How does a binder grip a surface that is part charged helix and part glycine-rich loop? The helix mixes small hydrophobic side chains with charged ones, while the loop offers aromatic rings, a glutamate and exposed backbone. That is the problem this cystatin-B-like protein from Polypteridae poses for our nanobody. Every structure and outcome here is a computed prediction, with no assay behind it.

The target: MAEVHGGWTAIKPADSNVKAICKEVRPDVEKRVGKSFEEFTPLQYTSLQKKGIDYWIKVHVGGEDSLHMKAHHSFGTFGEGTKIIIVDAKKSADELVPK

The starting nanobody: QVQLVESGGGLVQAGDSLRLSCAASGRTDNFLGAGWFRQALGKEREFVAVIYLISGRSYYTDSVKGRFTISRDNAKNTVYLQMNSLKPEDTAVYYCARGTSLRGKRYTRAEKYDYWGQGTQVTVSS

Predicted starting complex, target first:
């Protein structure tokens, strides 16, 4: 993947990996924001290679509302998984900009 | 929902190899990992191997390390277990499984897997 803006990849449509990540972390996101979403549809993402992989994901949650989420996917001796780092409330028109 | 079907089991002699297949149909893109478990007669189902579908990394129970290899073919939605240097103690019904939350040691715990195949018998004669 070509690197863009500080080593992040170009923005890509959600794929199988990001869909799996979003299903894994949805309960954690809902707990953090204090509500259950009727819709939780990953739309786009970018990623950054680190010790593991950082994902910056745009998730549509209904109407004109989206979340921009940073998630860290890590792996080690005893398996792998994804943790939520940042959850920002955004509008669907807002461009996905990693931070 | 996903449906899982194992195949490739059979009767072999010690030292032989077998390759098990786990074909998935339906919703196949929402899982963190795919695993194999086995259950010998009179024993509880035990962890054998897992492959994480994002990274392709694999983890094994100690008794099969170096002999068994889990792999995947994403185009066929199929996960494999190559079993080399088979021993009589490998005799069991082998089950494939898929899970969405397998962080840390959860990958060894059968109750953390959401979907299961029906199983395929592997019998290794001495």
């Amino acid at each position: 993947m070509a690197e863009v803006h500080g080593g992040w990849t170009a923005i890509k449509p959600a794929d199988s990996n990001v869909k799996a990540i979003c299903k894994e972390v949805r309960p954690d996101v809902e707990k953090r924001v204090g509500k259950s979403f009727e819709e939780f549809t990953p739309l786009q993402y970018t990623s950054l290679q680190k010790k593991g992989i950082d994902y910056w994901i745009k998730v549509h949650v209904g109407g004109e509302d989206s979340l921009h989420m940073k998630a860290h996917h890590s792996f080690g001796t005893f398996g792998e998984g994804t943790k939520i780092i940042i959850v920002d409330a955004k509008k669907s028109a807002d461009e996905l900009v990693p931070k | 929902q996903v449906q899982l079907v194992e195949s490739g089991g059979g009767l072999v002699q010690a030292g032989d190899s077998l390759r098990l297949s786990c074909a998935a149909s339906g919703r196949t893109d929402n899982f963190l990992g795919a695993g194999w478990f086995r259950q010998a007669l009179g024993k509880e189902r035990e962890f054998v191997a897992v492959i994480y579908l994002i990274s392709g990394r694999s983890y094994y129970t100690d008794s099969v390390k170096g002999r068994f290899t889990i792999s995947r073919d994403n185009a066929k939605n199929t996960v494999y277990l190559q079993m080399n240097s088979l021993k009589p103690e490998d005799t069991a019904v082998y089950y494939c499984a898929r899970g969405t939350s397998l962080r840390g040691k959860r990958y060894t715990r059968a109750e953390k897997y959401d979907y299961w195949g029906q199983g395929t018998q592997v019998t290794v004669s001495s």

We number each chain sequentially, without an antibody scheme. Initially, the binder's CDR1 meets the target's helix around K19 and K23, CDR2 reaches the loop around E80, and CDR3 touches both. Every swap is in the binder, and each round is compared with the current lead.

## Round 1: position 55

We begin with S to R at position 55, in CDR2, where serine hydrogen-bonds to the target's E80. The modelled interaction gets much weaker, and no reliable pose emerges. Arginine could complement glutamate's charge, but perhaps it cannot fit here. We keep the starting design.

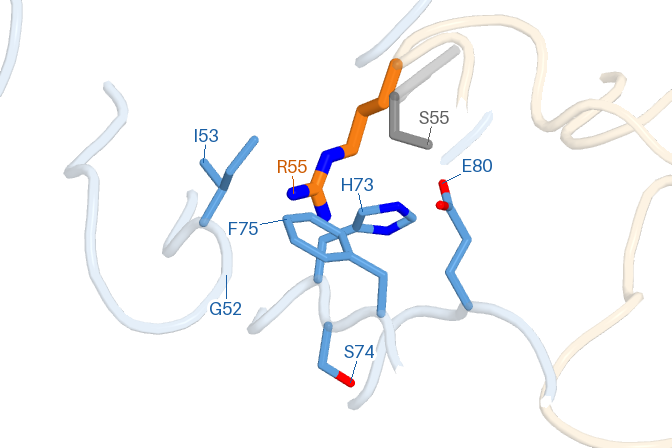
S to R at position 55, overlaid on the starting pose near target H73, F75 and E80, with the old side chain gray, the new orange and target residues blue. The close-ups each come from a single predicted structure, whose polar contacts are dashed; only those that persist from model to model count as bonds in the text.

## Round 2: position 59

Next comes Y to L at position 59, in CDR2. Tyrosine hydrogen-bonds to the target's G76 backbone and rests against T77 and G79.

The modelled interaction gets stronger, making this the current lead. Leucine only grazes the loop, but binder R57 takes over the G76 bond and binder L32 settles against target A20 and E24. Binder R103 loses its bond to the target's T82 backbone. The benefit may come from this wider rearrangement.

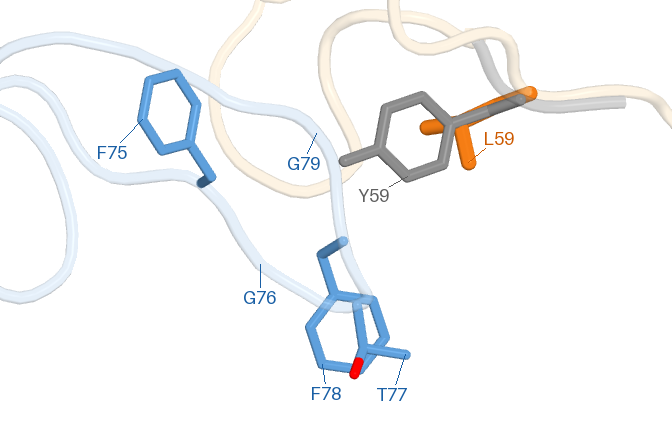
Y to L at position 59, beside target G76 through G79.

## Round 3: position 55

We try S to N at position 55. Serine now lies against target F75 while still bonding to E80. By the model, the variant is far less likely to bind, and its placement is uncertain. Asparagine can hydrogen-bond too, so size or geometry may matter. We keep serine.

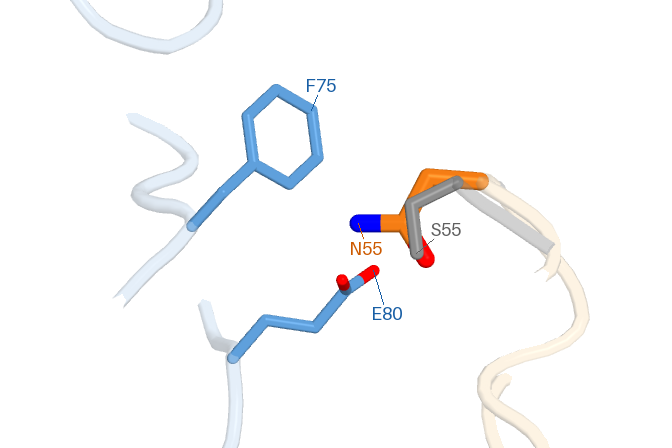
S to N at position 55, overlaid on the earlier pose near target F75 and E80.

## Round 4: position 55

What about S to P at position 55, at the same contact with target F75 and E80? This is predicted to destabilize the complex severely, leaving no dependable pose. Proline removes both the hydroxyl and the backbone NH, and may distort CDR2. The current lead stands.

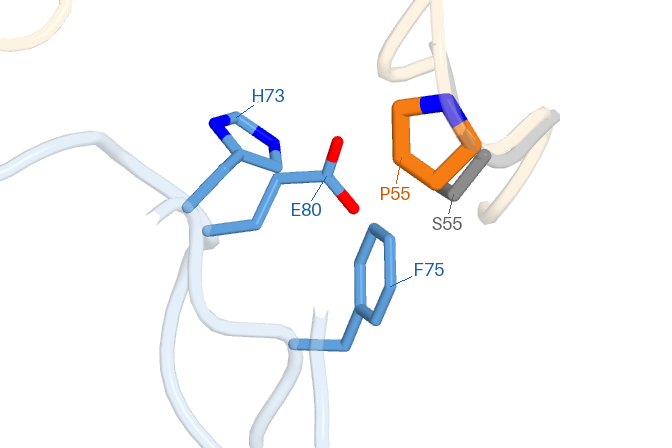
S to P at position 55, overlaid on the earlier pose near target H73, F75 and E80.

## Round 5: position 55

We revisit S to R at position 55, now with binder L59 present and serine touching target F75 and E80. It underperforms badly in silico, again without a trustworthy pose. Crowding remains a plausible reason, and serine stays.

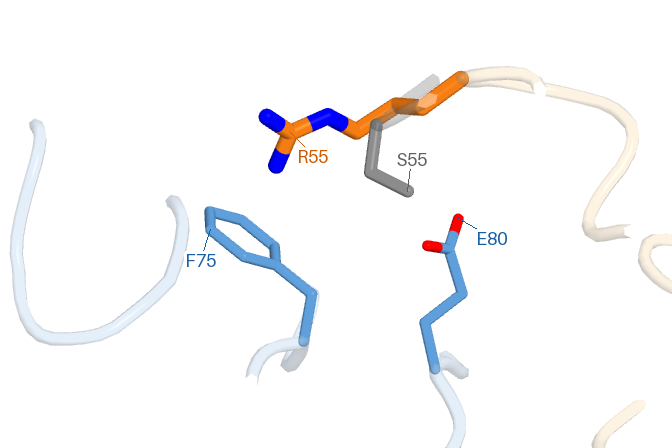
S to R at position 55, near target F75 and E80.

## Round 6: position 102

In CDR3 we make L to R at position 102, where leucine just brushes target G79 and E80. The modelled interaction gets far weaker, and the model cannot place the binder with confidence. Such light contacts don't explain the loss. We keep leucine.

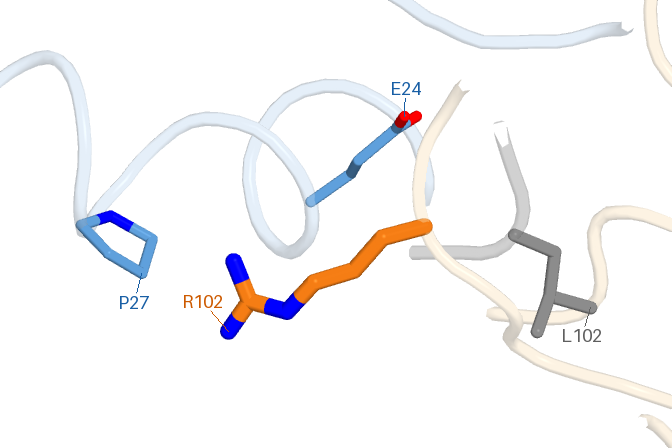
L to R at position 102, near target E24 and P27.

## Round 7: position 100

Also in CDR3, we try T to V at position 100. Threonine sits against K23 and E24 on the target's helix.

The swap is predicted to stabilize the complex and joins the current lead. Valine keeps the same partners. It has a methyl where threonine has a hydroxyl, which probably suits the hydrocarbon stems of those charged side chains.

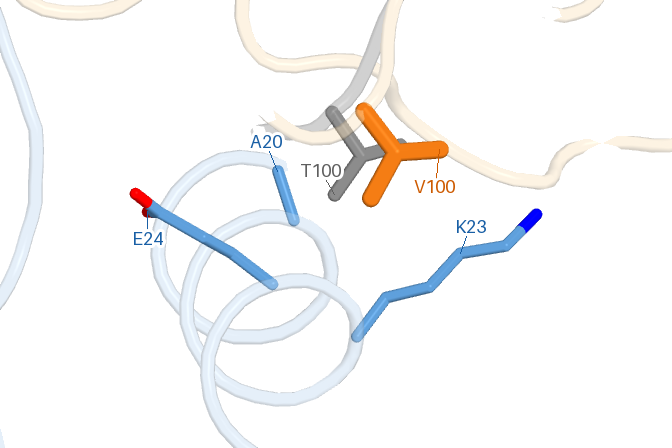
T to V at position 100, beside target A20, K23 and E24.

## Round 8: position 55

Now we make S to A at position 55, removing the hydroxyl from a residue that touches target F75 and bonds to E80. Binding becomes much less likely, by the model, with no settled pose. Alanine adds no bulk, so this version of the binder may depend on serine's hydrogen bond. The current lead is unchanged.

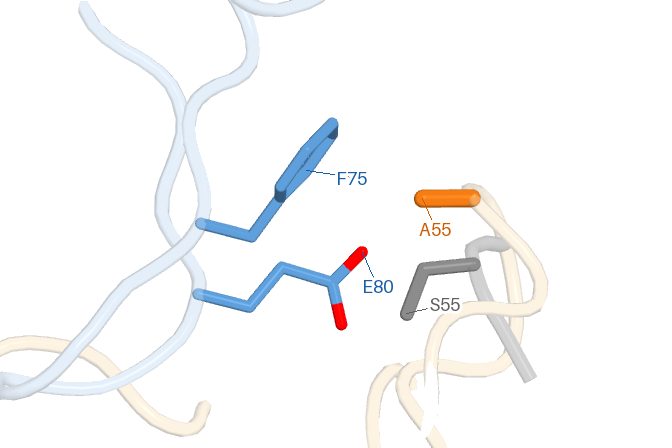
S to A at position 55, near target F75 and E80.

## Round 9: position 102

We turn to L to F at position 102, replacing the leucine that skims target G79 and E80. The variant falls far behind in silico and is dropped.

Phenylalanine only grazes target E24 and E80. Binder S101 gains contact with E24 and binder R103 pairs with D28, but binder G104 loses its backbone bond to G79. As perhaps with arginine, a larger side chain may disturb CDR3's shape.

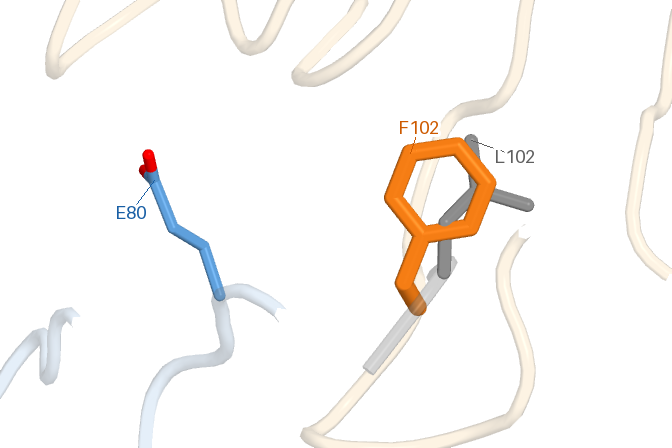
L to F at position 102, near target E80.

## Round 10: position 57

The swap is R to Q at position 57, in CDR2, where arginine hydrogen-bonds to the target's G76 backbone. The modelled interaction weakens sharply, with no credible pose. Glutamine, shorter and neutral, may be unable to keep that hold on the loop. Arginine stays.

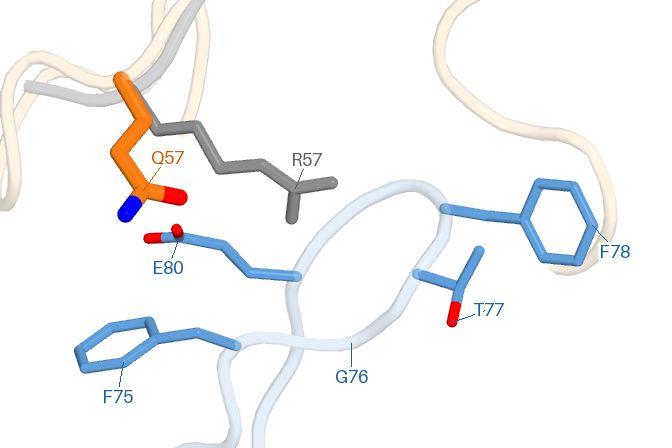
R to Q at position 57, overlaid on the earlier pose near target F75, G76 and T77.

## Round 11: positions 30, 52, 104 and 111

We combine N to G at position 30, Y to F at position 52, G to P at position 104 and E to D at position 111. Binder N30 grazes the target's helix, Y52 lies on target G79 and E80, G104 bonds to the G79 backbone, and E111 has no lasting contact.

The set underperforms in silico and is dropped. Binder G30, F52 and D111 behave much like their predecessors. Binder P104 touches target F78 through E80 but lacks the NH for glycine's bond. Binder K105 gains a backbone bond to F78, while binder L32 leaves H73. No single swap can be blamed.

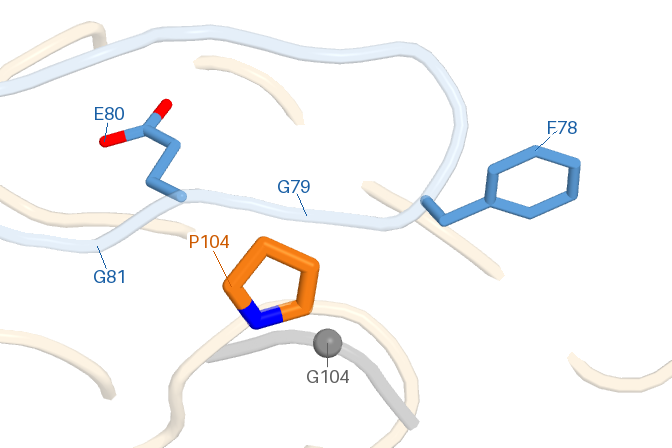
G to P at position 104, beside target F78 through G81.

## Round 12: position 29

In CDR1 we try D to E at position 29, which has no persistent target contact in the current lead. The modelled interaction is essentially unchanged, so we keep aspartate. Glutamate preserves the charge and finds no steady partner either, which may explain the tie. Elsewhere, binder R57 gains a bond to the target's F75 backbone, and binder L32 leaves H73.

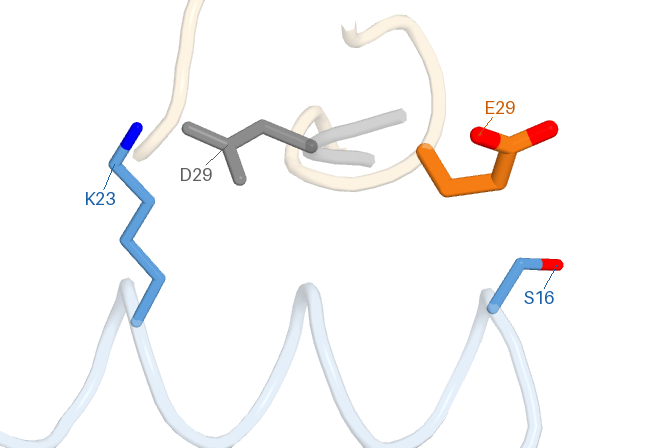
D to E at position 29, near target S16 and K23.

## Round 13: positions 30, 53, 55 and 59

We combine N to G at position 30, L to F at position 53, S to A at position 55 and L to Y at position 59. Binder N30 skims the target's helix, L53 brushes N17, S55 touches F75 and bonds to E80, and L59 grazes F78 and G79.

Together they make binding more likely, by the model, and all enter the current lead. The binder's G30 backbone bonds to target S16, F53 still only brushes N17, and Y59 regains the G76 bond as R57 gives it up. Binder A55 and R57 rest on target F75, and the backbones of A55, G56 and R57 all hydrogen-bond to E80. Binder L32 loses H73, and G104 loses its G79 bond.

Notice that alanine at 55 fared badly as a lone swap. Here, backbone bonds plausibly replace serine's hydroxyl, though we cannot credit any one change.

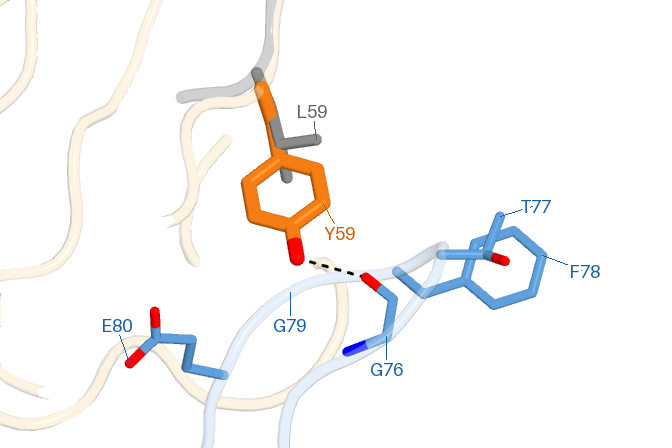
L to Y at position 59, beside target G76 through E80.

## Round 14: positions 29, 30, 31 and 52

We make D to N at position 29, G to S at position 30, F to W at position 31 and Y to S at position 52. Binder D29 now forms a salt bridge with target K19, G30 bonds to S16, F31 grazes A20, and Y52 covers G79 and E80.

The set is predicted to destabilize the complex greatly, and yields no reliable pose. Losing the charge or the tyrosine ring could contribute, but the effects are inseparable. We keep none.

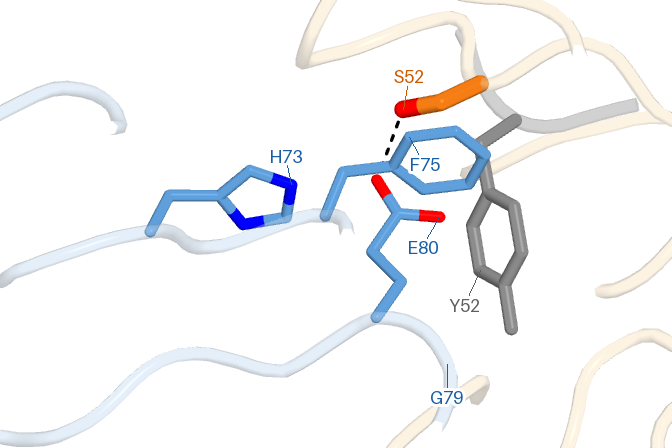
Y to S at position 52, near target H73, G79 and E80.

## Round 15: positions 30, 55, 103 and 107

Next are G to R at position 30, A to K at position 55, R to N at position 103 and Y to G at position 107. Binder G30 bonds to target S16, A55 meets F75 and E80, R103 engages D28 and the T82 backbone, and Y107 rests on G79.

The modelled interaction gets much weaker, with the pose unresolved. Crowding at small positions and lost CDR3 contacts are both possible causes. The current lead stays.

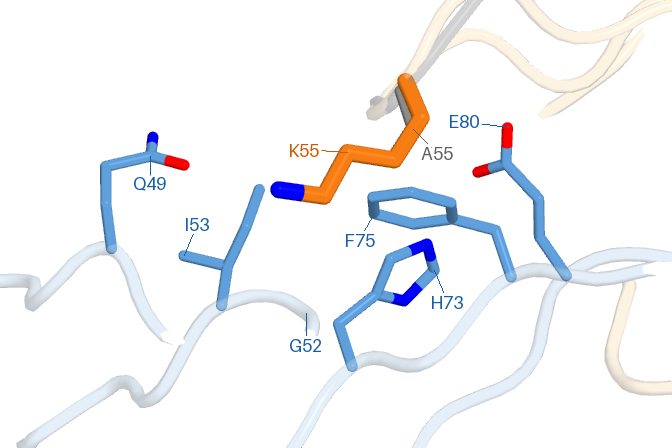
A to K at position 55, overlaid on the earlier pose near target H73, F75 and E80.

## Round 16: position 52

We try Y to N at position 52, where the ring lies on target G79 and E80. The variant underperforms heavily in silico, so tyrosine stays.

Asparagine hydrogen-bonds to target H73 and E80, binder Y59 also bonds to E80, and binder L32 gains helix contacts. Yet the backbone bonds from binder positions 55 through 57 to E80 vanish. The ring probably helps hold that arrangement together.

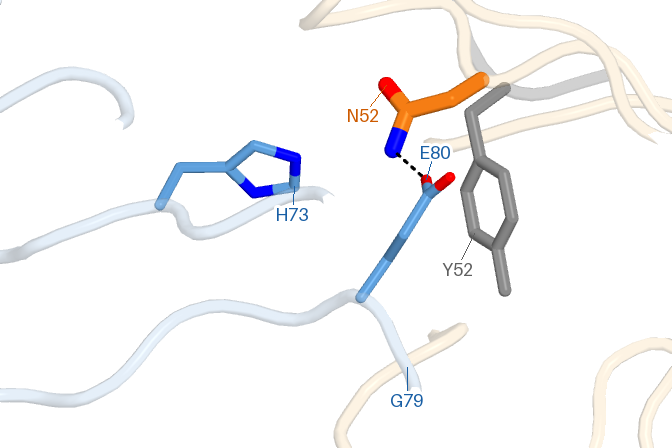
Y to N at position 52, near target H73, G79 and E80.

## Round 17: position 32

In CDR1 we make L to M at position 32. Leucine only lightly contacts target A20, E24, H73 and E80.

The modelled interaction gets stronger, and methionine enters the current lead. It nestles against target A20, I21 and E24, suggesting that its longer, flexible chain better reaches the helix's hydrophobic patch.

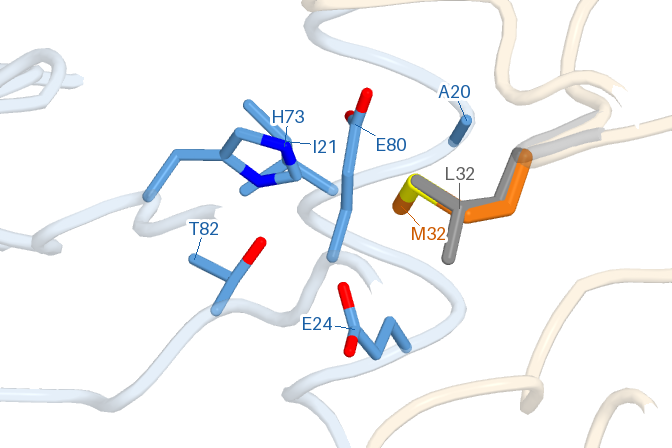
L to M at position 32, beside target A20, I21 and E24.

## What this target wants

Round 17 gives the best design overall, with a confidently modelled interface and much stronger predicted binding than the start. It differs from the start at binder G30, M32, F53, A55 and V100.

Its sequence: QVQLVESGGGLVQAGDSLRLSCAASGRTDGFMGAGWFRQALGKEREFVAVIYFIAGRSYYTDSVKGRFTISRDNAKNTVYLQMNSLKPEDTAVYYCARGVSLRGKRYTRAEKYDYWGQGTQVTVSS

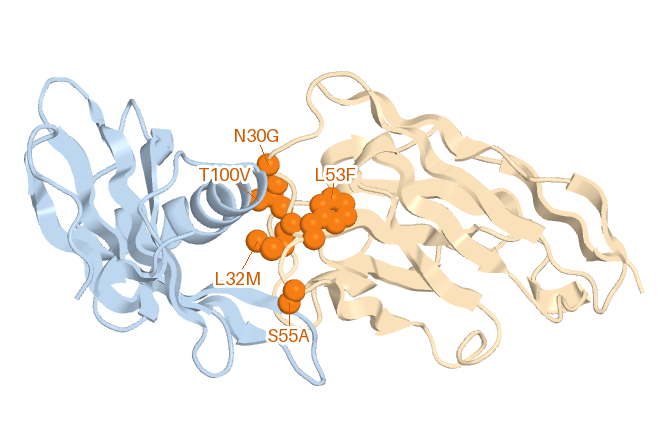
The whole final complex, with the target pale blue, the binder pale orange and side chains that differ from the start as orange spheres.

Along the target's helix, the predictions favor nonpolar packing: binder M32 against A20 and I21, and V100 against K23 and E24. Binder I54 also touches I21 and H73. Flanking salt bridges join binder D29 to K19 and R103 to D28, though their contributions are never isolated.

At the target's loop, the predictions favor an aromatic ring at binder position 52, arginine at 57 and a small residue at 55, with target E80 held by serine or by the CDR2 backbone. Position 59 can take leucine or tyrosine, depending on its neighbors. They disfavor bulk or proline at 55, arginine or phenylalanine at 102, and trading the ring at 52 for a small polar side chain.